# Interface mutations in a nanobody designed against a *Pedosphaera parvula* protein

The target is a heavy metal transport/detoxification protein from *Pedosphaera parvula*, possibly a single domain of it. The site comprises a helical surface and neighbouring loops, and the binder is a 118-residue nanobody (VHH).

Target sequence: MLGTEDDMDKKNIANLSPEERLLETHVIEIDGMTCDSCVNIINDALQAVDGVKEVRVDRPNRRVHVTYDSSKTNIPALHDVLLDHGYRPTIFAEPAR

Starting nanobody sequence: QVQLVESGGGLVQPGGSLRLSCVDSRSIISIATQNWYRQAPGKERELVAALLRTGRTMYADSVKGRFTISRDNAKNTVYLQMRDLKPEDTAVYYCNLLGAGGSSGIPWGQGTQVTVSS

Modelled complex:
Amino acid sequence: MLGTEDDMDKKNIANLSPEERLLETHVIEIDGMTCDSCVNIINDALQAVDGVKEVRVDRPNRRVHVTYDSSKTNIPALHDVLLDHGYRPTIFAEPAR
Amino acid sequence: QVQLVESGGGLVQPGGSLRLSCVDSRSIISIATQNWYRQAPGKERELVAALLRTGRTMYADSVKGRFTISRDNAKNTVYLQMRDLKPEDTAVYYCNLLGAGGSSGIPWGQGTQVTVSS
Repeated sequence: MLGTEDDMDKKNIANLSPEERLLETHVIEIDGMTCDSCVNIINDALQAVDGVKEVRVDRPNRRVHVTYDSSKTNIPALHDVLLDHGYRPTIFAEPAR
Repeated sequence: QVQLVESGGGLVQPGGSLRLSCVDSRSIISIATQNWYRQAPGKERELVAALLRTGRTMYADSVKGRFTISRDNAKNTVYLQMRDLKPEDTAVYYCNLLGAGGSSGIPWGQGTQVTVSS
């Protein structure tokens, strides 16, 4: 279904699906991302959160890019998950605007 | 099912203070991230403050230093202490709880109106 431009006009931005309009991508900076296994742990922990759609861990820059449904979760809740696993986020994530 | 009731809003002059309360009447309080959001007329709802399960707090830049989120576990209540209020803080304020496993679709409450004008 994804990738078909002429399919399902009612799922374009004009159709006002609250869930589709609420997808956000934010970057979270994380202290303690110093090992190769950290990438998998962070990815798995964030992917387990209902509403998280994509996780892209950028270990060299100590960042994770998270795409999520803001009607189901938010950045503070994702910070809570990271802290539960021993990873300390360093800033409040900026909106993707 | 979880019901959240916001209160403590009102009309206040610029520079004034208010304390908002959010009571969790039922069920999912100890395993959630506590949040305050606000929505001004014609704008999207925005996150204002959060209290993490670990006790860490997070604030929007526009309210840092003026707003303080806190919790009283014995009363199942989350607070938002607002100081040095400005006209741009005028909005309906909502509280929200999010668990570590994600949302159960907890509906927004009616919120509490804060109006800052001279």

Numbering is sequential along each chain and follows no antibody scheme. The target's helical surface includes Pro76, Ala77, His79, Asp80, Leu83, Asp84 and Phe92, while its loops contribute Asp50, Ser70 through Asn74, and Arg88.

All structures and binding outcomes are computed, and none has been tested experimentally. Every mutation is in the nanobody, and each mutant is compared with the parent, the best design up to that point.

## 1. Positions 56 and 58

Under Arg56 to Phe and Met58 to Leu, predicted affinity for the target drops sharply. In the parent's CDR2, Arg56 hydrogen-bonds to the backbone of target Pro89 but lies near the like charge of target Arg88. Met58 rests against target Pro76, His79 and Phe92. The mutant has no reliable pose, so its contacts are unknown. Phenylalanine cannot supply the hydrogen bond, and branched leucine may fit less well than flexible methionine.

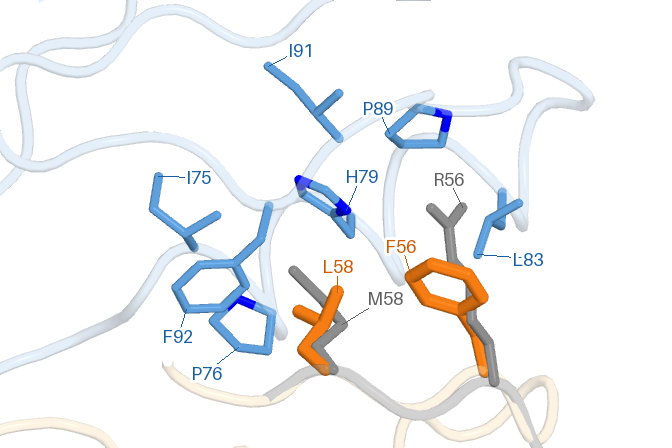
Arg56 to Phe and Met58 to Leu, overlaid on the parent pose near target Pro76, His79, Pro89 and Phe92, with old side chains gray, new ones orange and target residues blue. Each close-up shows one of several predicted models, with close polar atoms joined by dashes; some don't hold up in repeat predictions, and the text doesn't count them.

## 2. Positions 35, 52 and 56

The combination of Asn35 to Phe, Leu52 to Ser and Arg56 to Glu badly hurts predicted binding. Asn35 in CDR1 normally hydrogen-bonds to target Asn74, and Leu52 covers target Pro76, His79 and Asp80. The mutant cannot be placed with confidence. Losing the amide and the nonpolar cover could outweigh any benefit of an acid near target Arg88.

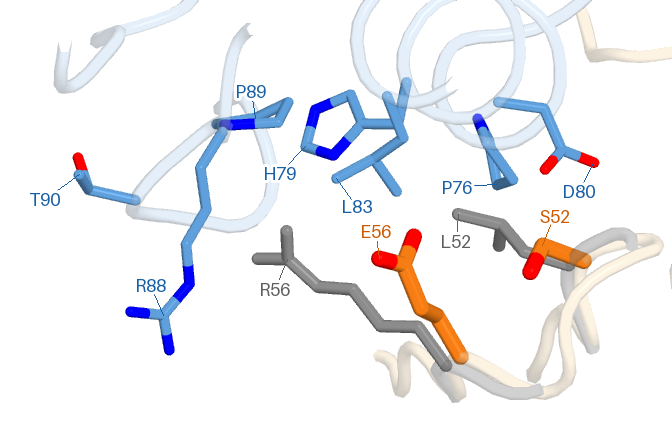
Leu52 to Ser and Arg56 to Glu, overlaid near target Pro76, His79, Asp80 and Arg88.

## 3. Positions 35, 102 and 103

If Asn35 to Ser, Gly102 to Phe and Ser103 to Tyr are introduced, binding is expected to weaken greatly. Serine may be too short to reach target Asn74. In the parent's CDR3, Gly102 grazes target Val49, Asp50 and Lys72, and Ser103 pairs backbone to backbone with that lysine. Aromatic rings might disturb this loop, but no dependable pose emerges to show it.

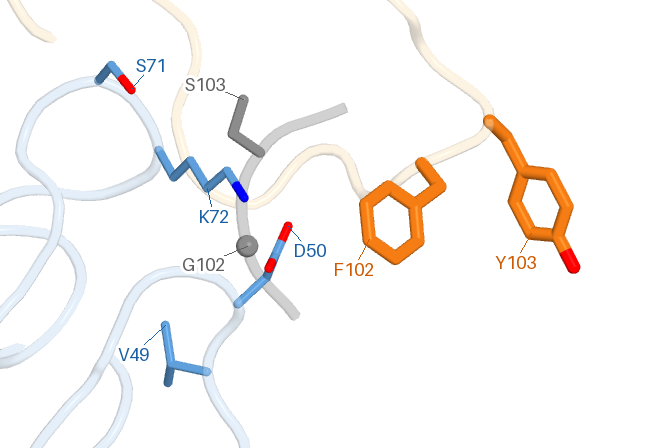
Gly102 to Phe and Ser103 to Tyr, overlaid near target Val49, Asp50 and Lys72.

## 4. Positions 54 and 101

Under Thr54 to Ile and Gly101 to Asp, predicted affinity holds roughly steady. Thr54 only brushes target Asp80 and Leu83, whereas isoleucine settles against the leucine, a suitable nonpolar partner. Gly101 shares a backbone hydrogen bond with target Asp50, but Asp101 keeps no stable contact. Gain and loss may cancel, and neither mutation is retained.

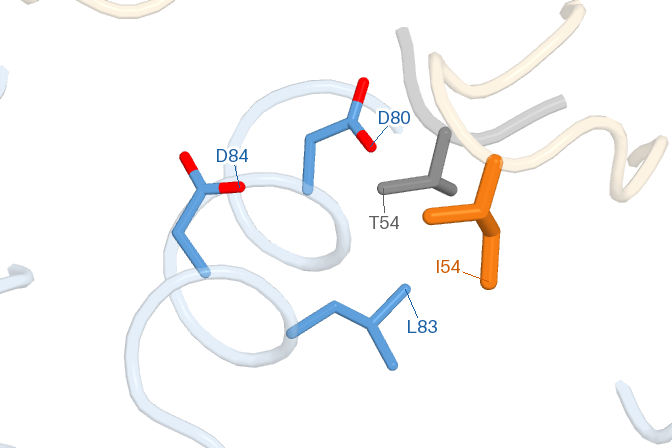
Thr54 to Ile beside target Asp80, Leu83 and Asp84.

## 5. Positions 33, 59 and 100

Changing Thr33 to His, Tyr59 to Leu and Ala100 to Leu hurts predicted binding. Thr33 fits against target Pro76 and Ala77 and hydrogen-bonds to target Asp80. Tyr59 has no stable contact, and Ala100 only skims target Val49 and Val81. The mutant's placement is uncertain, but histidine may fit poorly where compact threonine serves both roles.

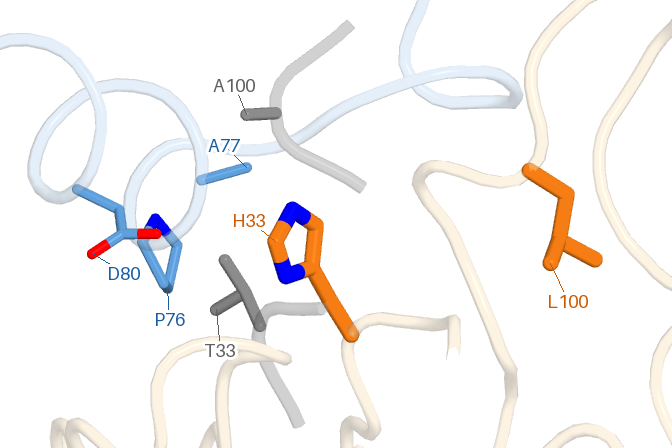
Thr33 to His and Ala100 to Leu near target Pro76, Ala77 and Asp80.

## 6. Positions 35, 53 and 59

With Asn35 to Ile, Arg53 to Gln and Tyr59 to Trp, binding is predicted to weaken severely. Arg53 forms salt bridges with target Asp80 and Asp84, and also meets Asp80 through packing and a backbone hydrogen bond. No trustworthy pose results. Neutral glutamine cannot pair charges, and isoleucine cannot hydrogen-bond to target Asn74, so either could contribute.

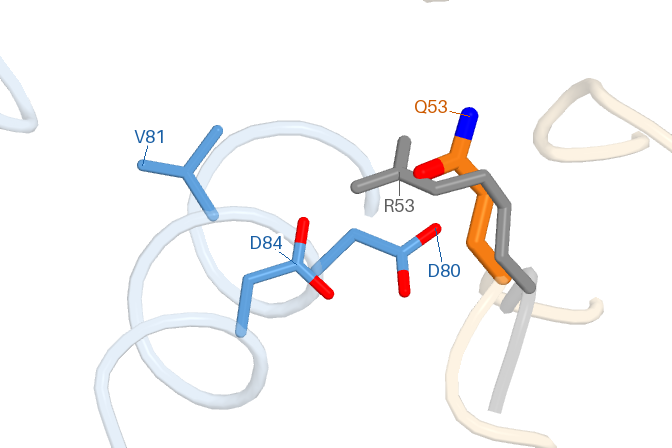
Arg53 to Gln, overlaid near target Asp80, Val81 and Asp84.

## 7. Positions 33 and 102

Under Thr33 to Pro and Gly102 to Trp, predicted affinity falls steeply. The model finds no convincing arrangement. Proline lacks threonine's hydroxyl for target Asp80 and constrains the backbone, while tryptophan adds bulk where glycine lies close to the target's loops.

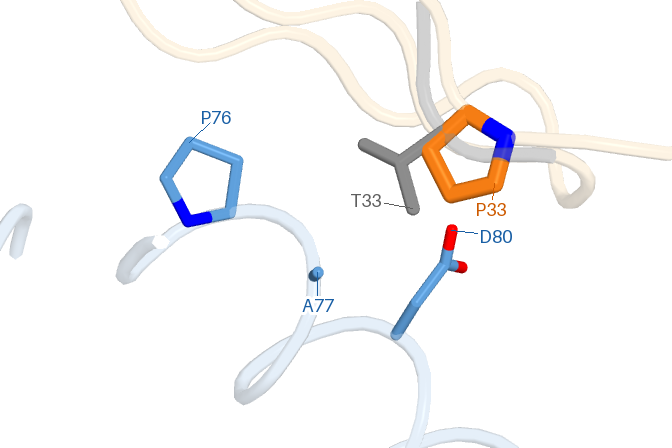
Thr33 to Pro, overlaid near target Pro76, Ala77 and Asp80.

## 8. Positions 33, 54 and 58

The combination of Thr33 to Val, Thr54 to Ser and Met58 to Leu is very damaging to predicted binding. These conservative substitutions leave no reliable pose. Valine keeps threonine's shape but cannot hydrogen-bond to target Asp80, and Leu58 may again suit target Pro76, His79 and Phe92 poorly. The lightly engaged position 54 is a less obvious cause.

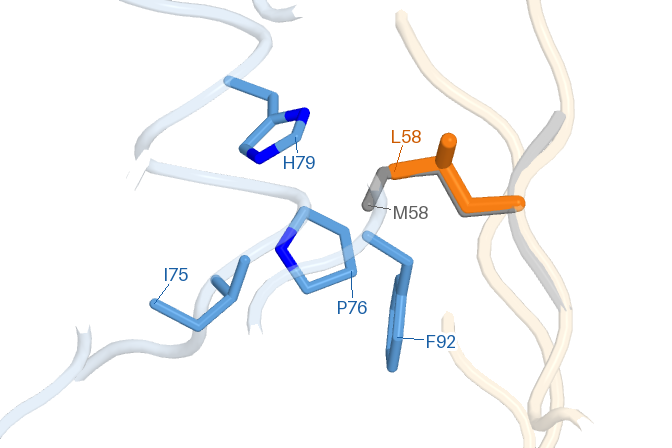
Met58 to Leu, overlaid near target Pro76, His79 and Phe92.

## 9. Positions 50 and 101

If Ala50 to Met and Gly101 to Val are introduced, binding is expected to weaken substantially. The nanobody's Ala50 sits against target Pro76, where methionine may lack room. Valine could restrict the backbone that bonds to target Asp50, although mutant 4 loses that bond at no net cost. The new contacts are unresolved.

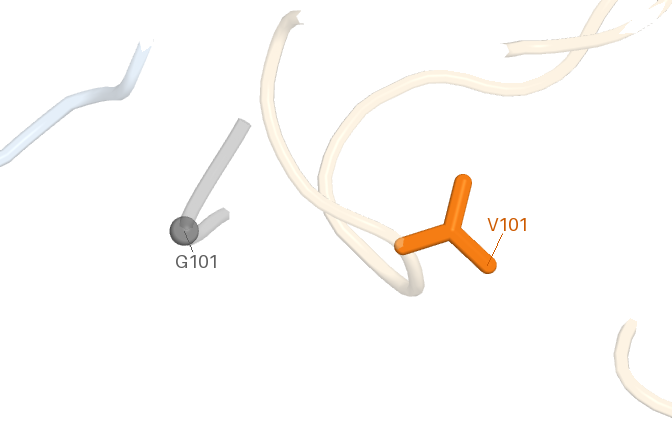
Gly101 to Val, overlaid on the parent pose, with no target residue near enough to draw.

## 10. Positions 34, 56 and 104

Under Gln34 to Asn, Arg56 to Glu and Ser104 to Gly, predicted affinity goes up. Position 56 trades its hydrogen bond to target Pro89 for a salt bridge with target Arg88, turning repulsion into attraction. Position 34 has no stable contact before or after, and Gly104 gains a faint one with target Asp50.

The charge reversal is the likeliest explanation, though it is not isolated, and it suggests that mutant 2 suffers from its other mutations. All three mutations are carried forward in a new parent.

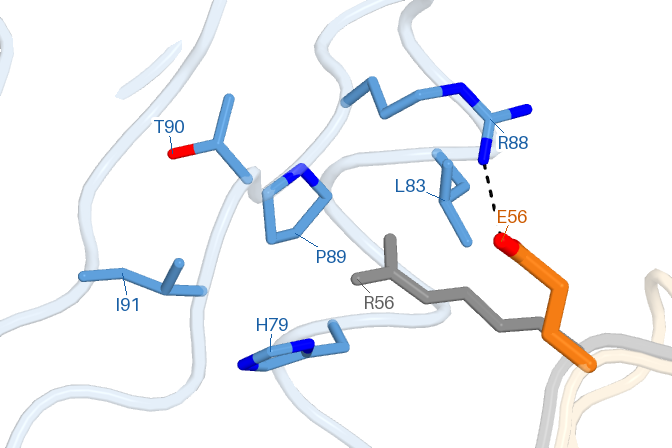
Arg56 to Glu near target Leu83, Arg88 and Pro89.

## 11. Positions 35, 52 and 106

Changing Asn35 to Tyr, Leu52 to Ile and Ile106 to Gln greatly hurts predicted binding. In this parent, Ile106 lies against target Ser71 and Lys72 and shares a backbone hydrogen bond with the serine. The mutant's pose is uncertain. Tyrosine may crowd target Asn74, isoleucine branches differently over target Pro76, and glutamine offers less nonpolar surface.

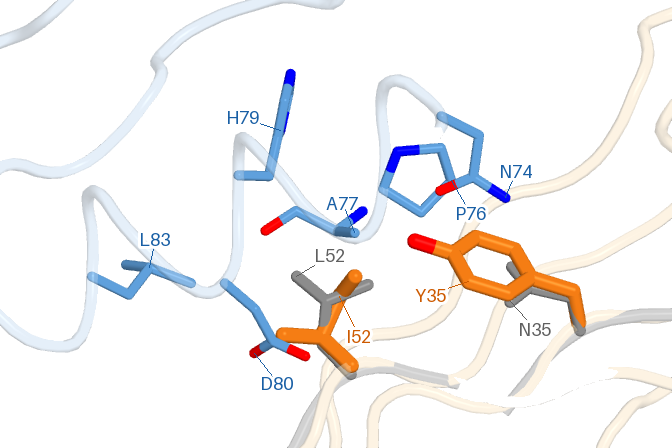
Asn35 to Tyr and Leu52 to Ile, overlaid near target Asn74, Pro76, His79 and Asp80.

## 12. Positions 33 and 53

With Thr33 to Lys and Arg53 to Gly, binding is predicted to become much weaker. Both original side chains engage target Asp80, and no credible pose survives their replacement. Lysine preserves the net charge, suggesting that charge alone cannot replace their particular fit.

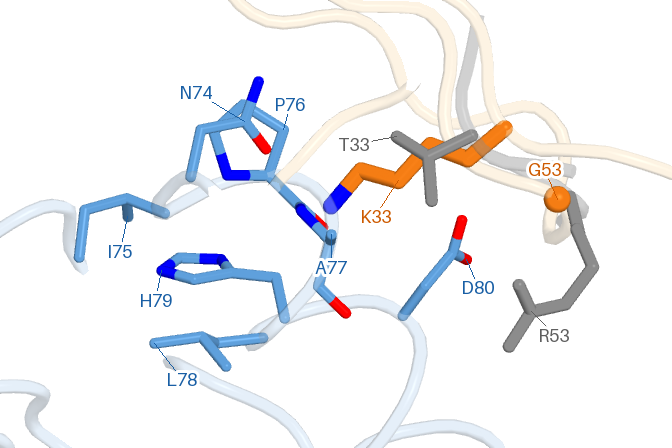
Thr33 to Lys and Arg53 to Gly, overlaid near target Pro76, Ala77 and Asp80.

## 13. Positions 53, 98 and 102

Under Arg53 to Ser, Leu98 to Arg and Gly102 to Asp, predicted affinity drops markedly. The complex is poorly defined. Serine cannot keep the salt bridges, and arginine puts charge where Leu98 nestles against target Thr73, Asn74 and Ala77. Asp102 might also repel target Asp50, which the glycine lightly contacts.

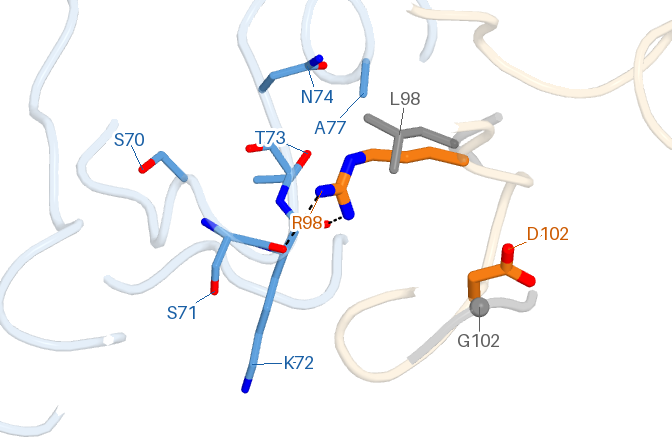
Leu98 to Arg and Gly102 to Asp near target Lys72, Thr73, Asn74 and Ala77.

## 14. Positions 52, 104 and 106

The combination of Leu52 to Arg, Gly104 to Ile and Ile106 to Leu strongly impairs predicted binding. No pose is well supported. Arginine could pair with target Asp80, but may replace leucine poorly over target Pro76 and His79. The other mutations reshape CDR3 beside target Asp50, Ser71 and Lys72.

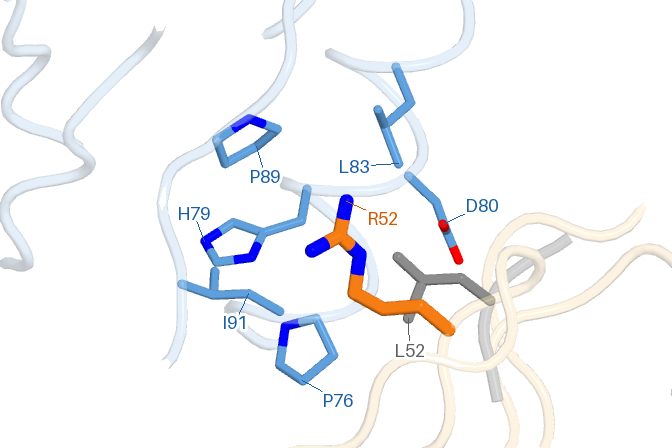
Leu52 to Arg near target Pro76, His79 and Asp80.

## 15. Positions 53, 103 and 105

If Arg53 to Phe, Ser103 to Asp and Gly105 to Pro are introduced, binding is expected to weaken sharply. The new contacts cannot be assigned. Phenylalanine leaves target Asp80 and Asp84 without their cationic partner, and Asp103 adds an acid where serine now grazes target Asp50. Proline may stiffen the loop where Gly105 skims target Ser71 and Lys72.

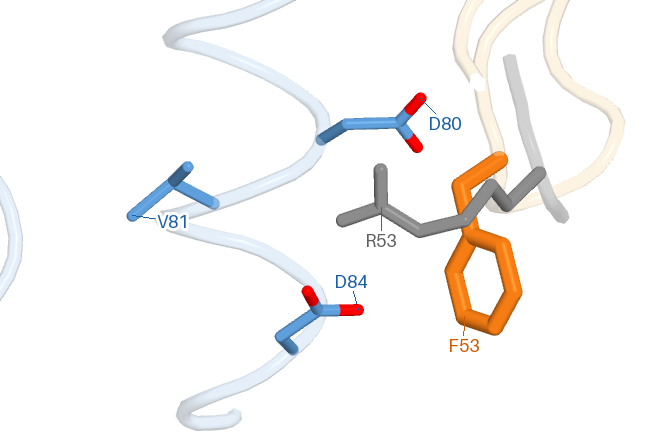
Arg53 to Phe, overlaid near target Asp80, Val81 and Asp84.

## 16. Positions 35, 54 and 102

Under Asn35 to Tyr, Thr54 to Ile and Gly102 to Arg, predicted affinity falls a long way. The model again settles on no clear pose. Thr54 already rests on target Leu83 in this parent, and isoleucine is tolerated there in mutant 4. Suspicion therefore falls on the added bulk beside target Asn74 or Asp50.

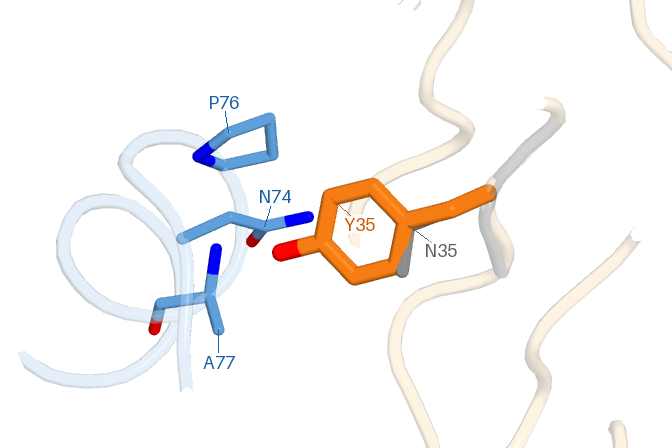
Asn35 to Tyr, overlaid near target Asn74, Pro76 and Ala77.

## 17. Positions 35, 50 and 103

Changing Asn35 to Arg, Ala50 to Leu and Ser103 to Gln hurts predicted binding severely. All three side chains grow, beside target Asn74, Pro76 and Asp50 respectively. Crowding is plausible but unconfirmed without a reliable pose. Since Ser35 also accompanies a loss, position 35 may need asparagine's particular reach and polarity.

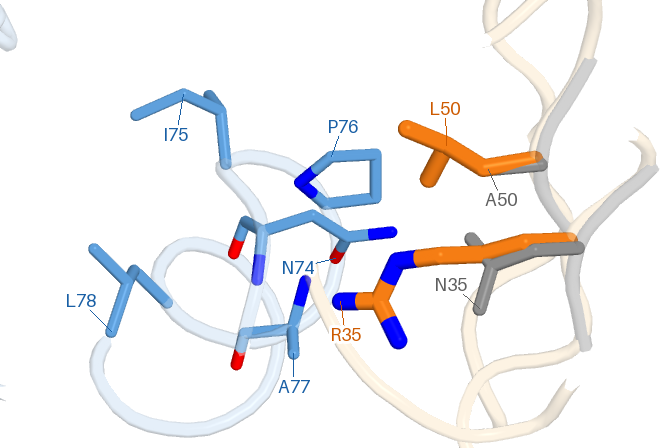
Asn35 to Arg and Ala50 to Leu, overlaid near target Asn74, Pro76 and Ala77.

## 18. Positions 100 and 105

With Ala100 to Val and Gly105 to Lys, binding is predicted to improve. Gly105 only skims target Ser71 and Lys72, whereas lysine lies against the serine, with no salt bridge evident. Position 100 has no stable contact as either residue. Added packing may help, but the contacts do not exclude an indirect contribution from valine. Both mutations are retained.

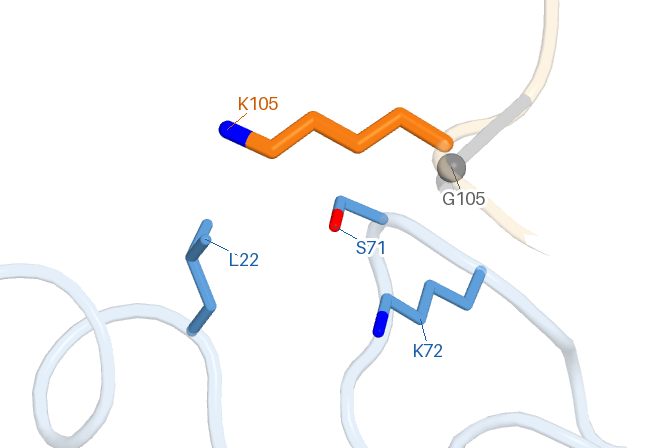
Gly105 to Lys near target Leu22, Ser71 and Lys72.

## The best design and what the target favors

Mutant 18 is the best design overall, carrying Gln34 to Asn, Arg56 to Glu, Ala100 to Val, Ser104 to Gly and Gly105 to Lys. Its predicted binding is far better than that of the starting nanobody, although its interface is modelled with only moderate confidence.

Final nanobody sequence: QVQLVESGGGLVQPGGSLRLSCVDSRSIISIATNNWYRQAPGKERELVAALLRTGETMYADSVKGRFTISRDNAKNTVYLQMRDLKPEDTAVYYCNLLGVGGSGKIPWGQGTQVTVSS

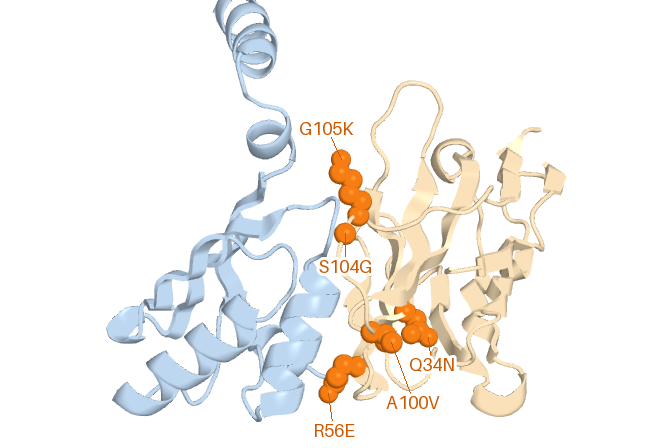
The final complex, with the target pale blue, the nanobody pale orange and side chains that differ from the start as orange spheres.

The predictions favor preserving the core, with the caveat that no mutation is tested alone. Target Pro76 and its neighbours take close packing from the nanobody's Leu47, small Ala50, Leu52, flexible Met58 and Leu98. Compact, polar Thr33 meets target Asp80, while Asn35 and framework Tyr37 hydrogen-bond to target Asn74.

The favored charges are complementary: Arg53 faces target Asp80 and Asp84, and Glu56 faces target Arg88. Nearby target Leu83 accepts threonine or isoleucine at position 54. In CDR3, the predictions favor small residues at 102 to 104, with the Gly104 backbone bonding to target Asp50, followed by Lys105 and Ile106 against target Ser71.

They argue against a positive charge facing target Arg88, removal of Arg53, and added bulk at nanobody positions 35, 50 or 102 to 104. Even conservative replacements of Thr33, Leu52 or Met58 appear only in mutants with weaker predicted binding.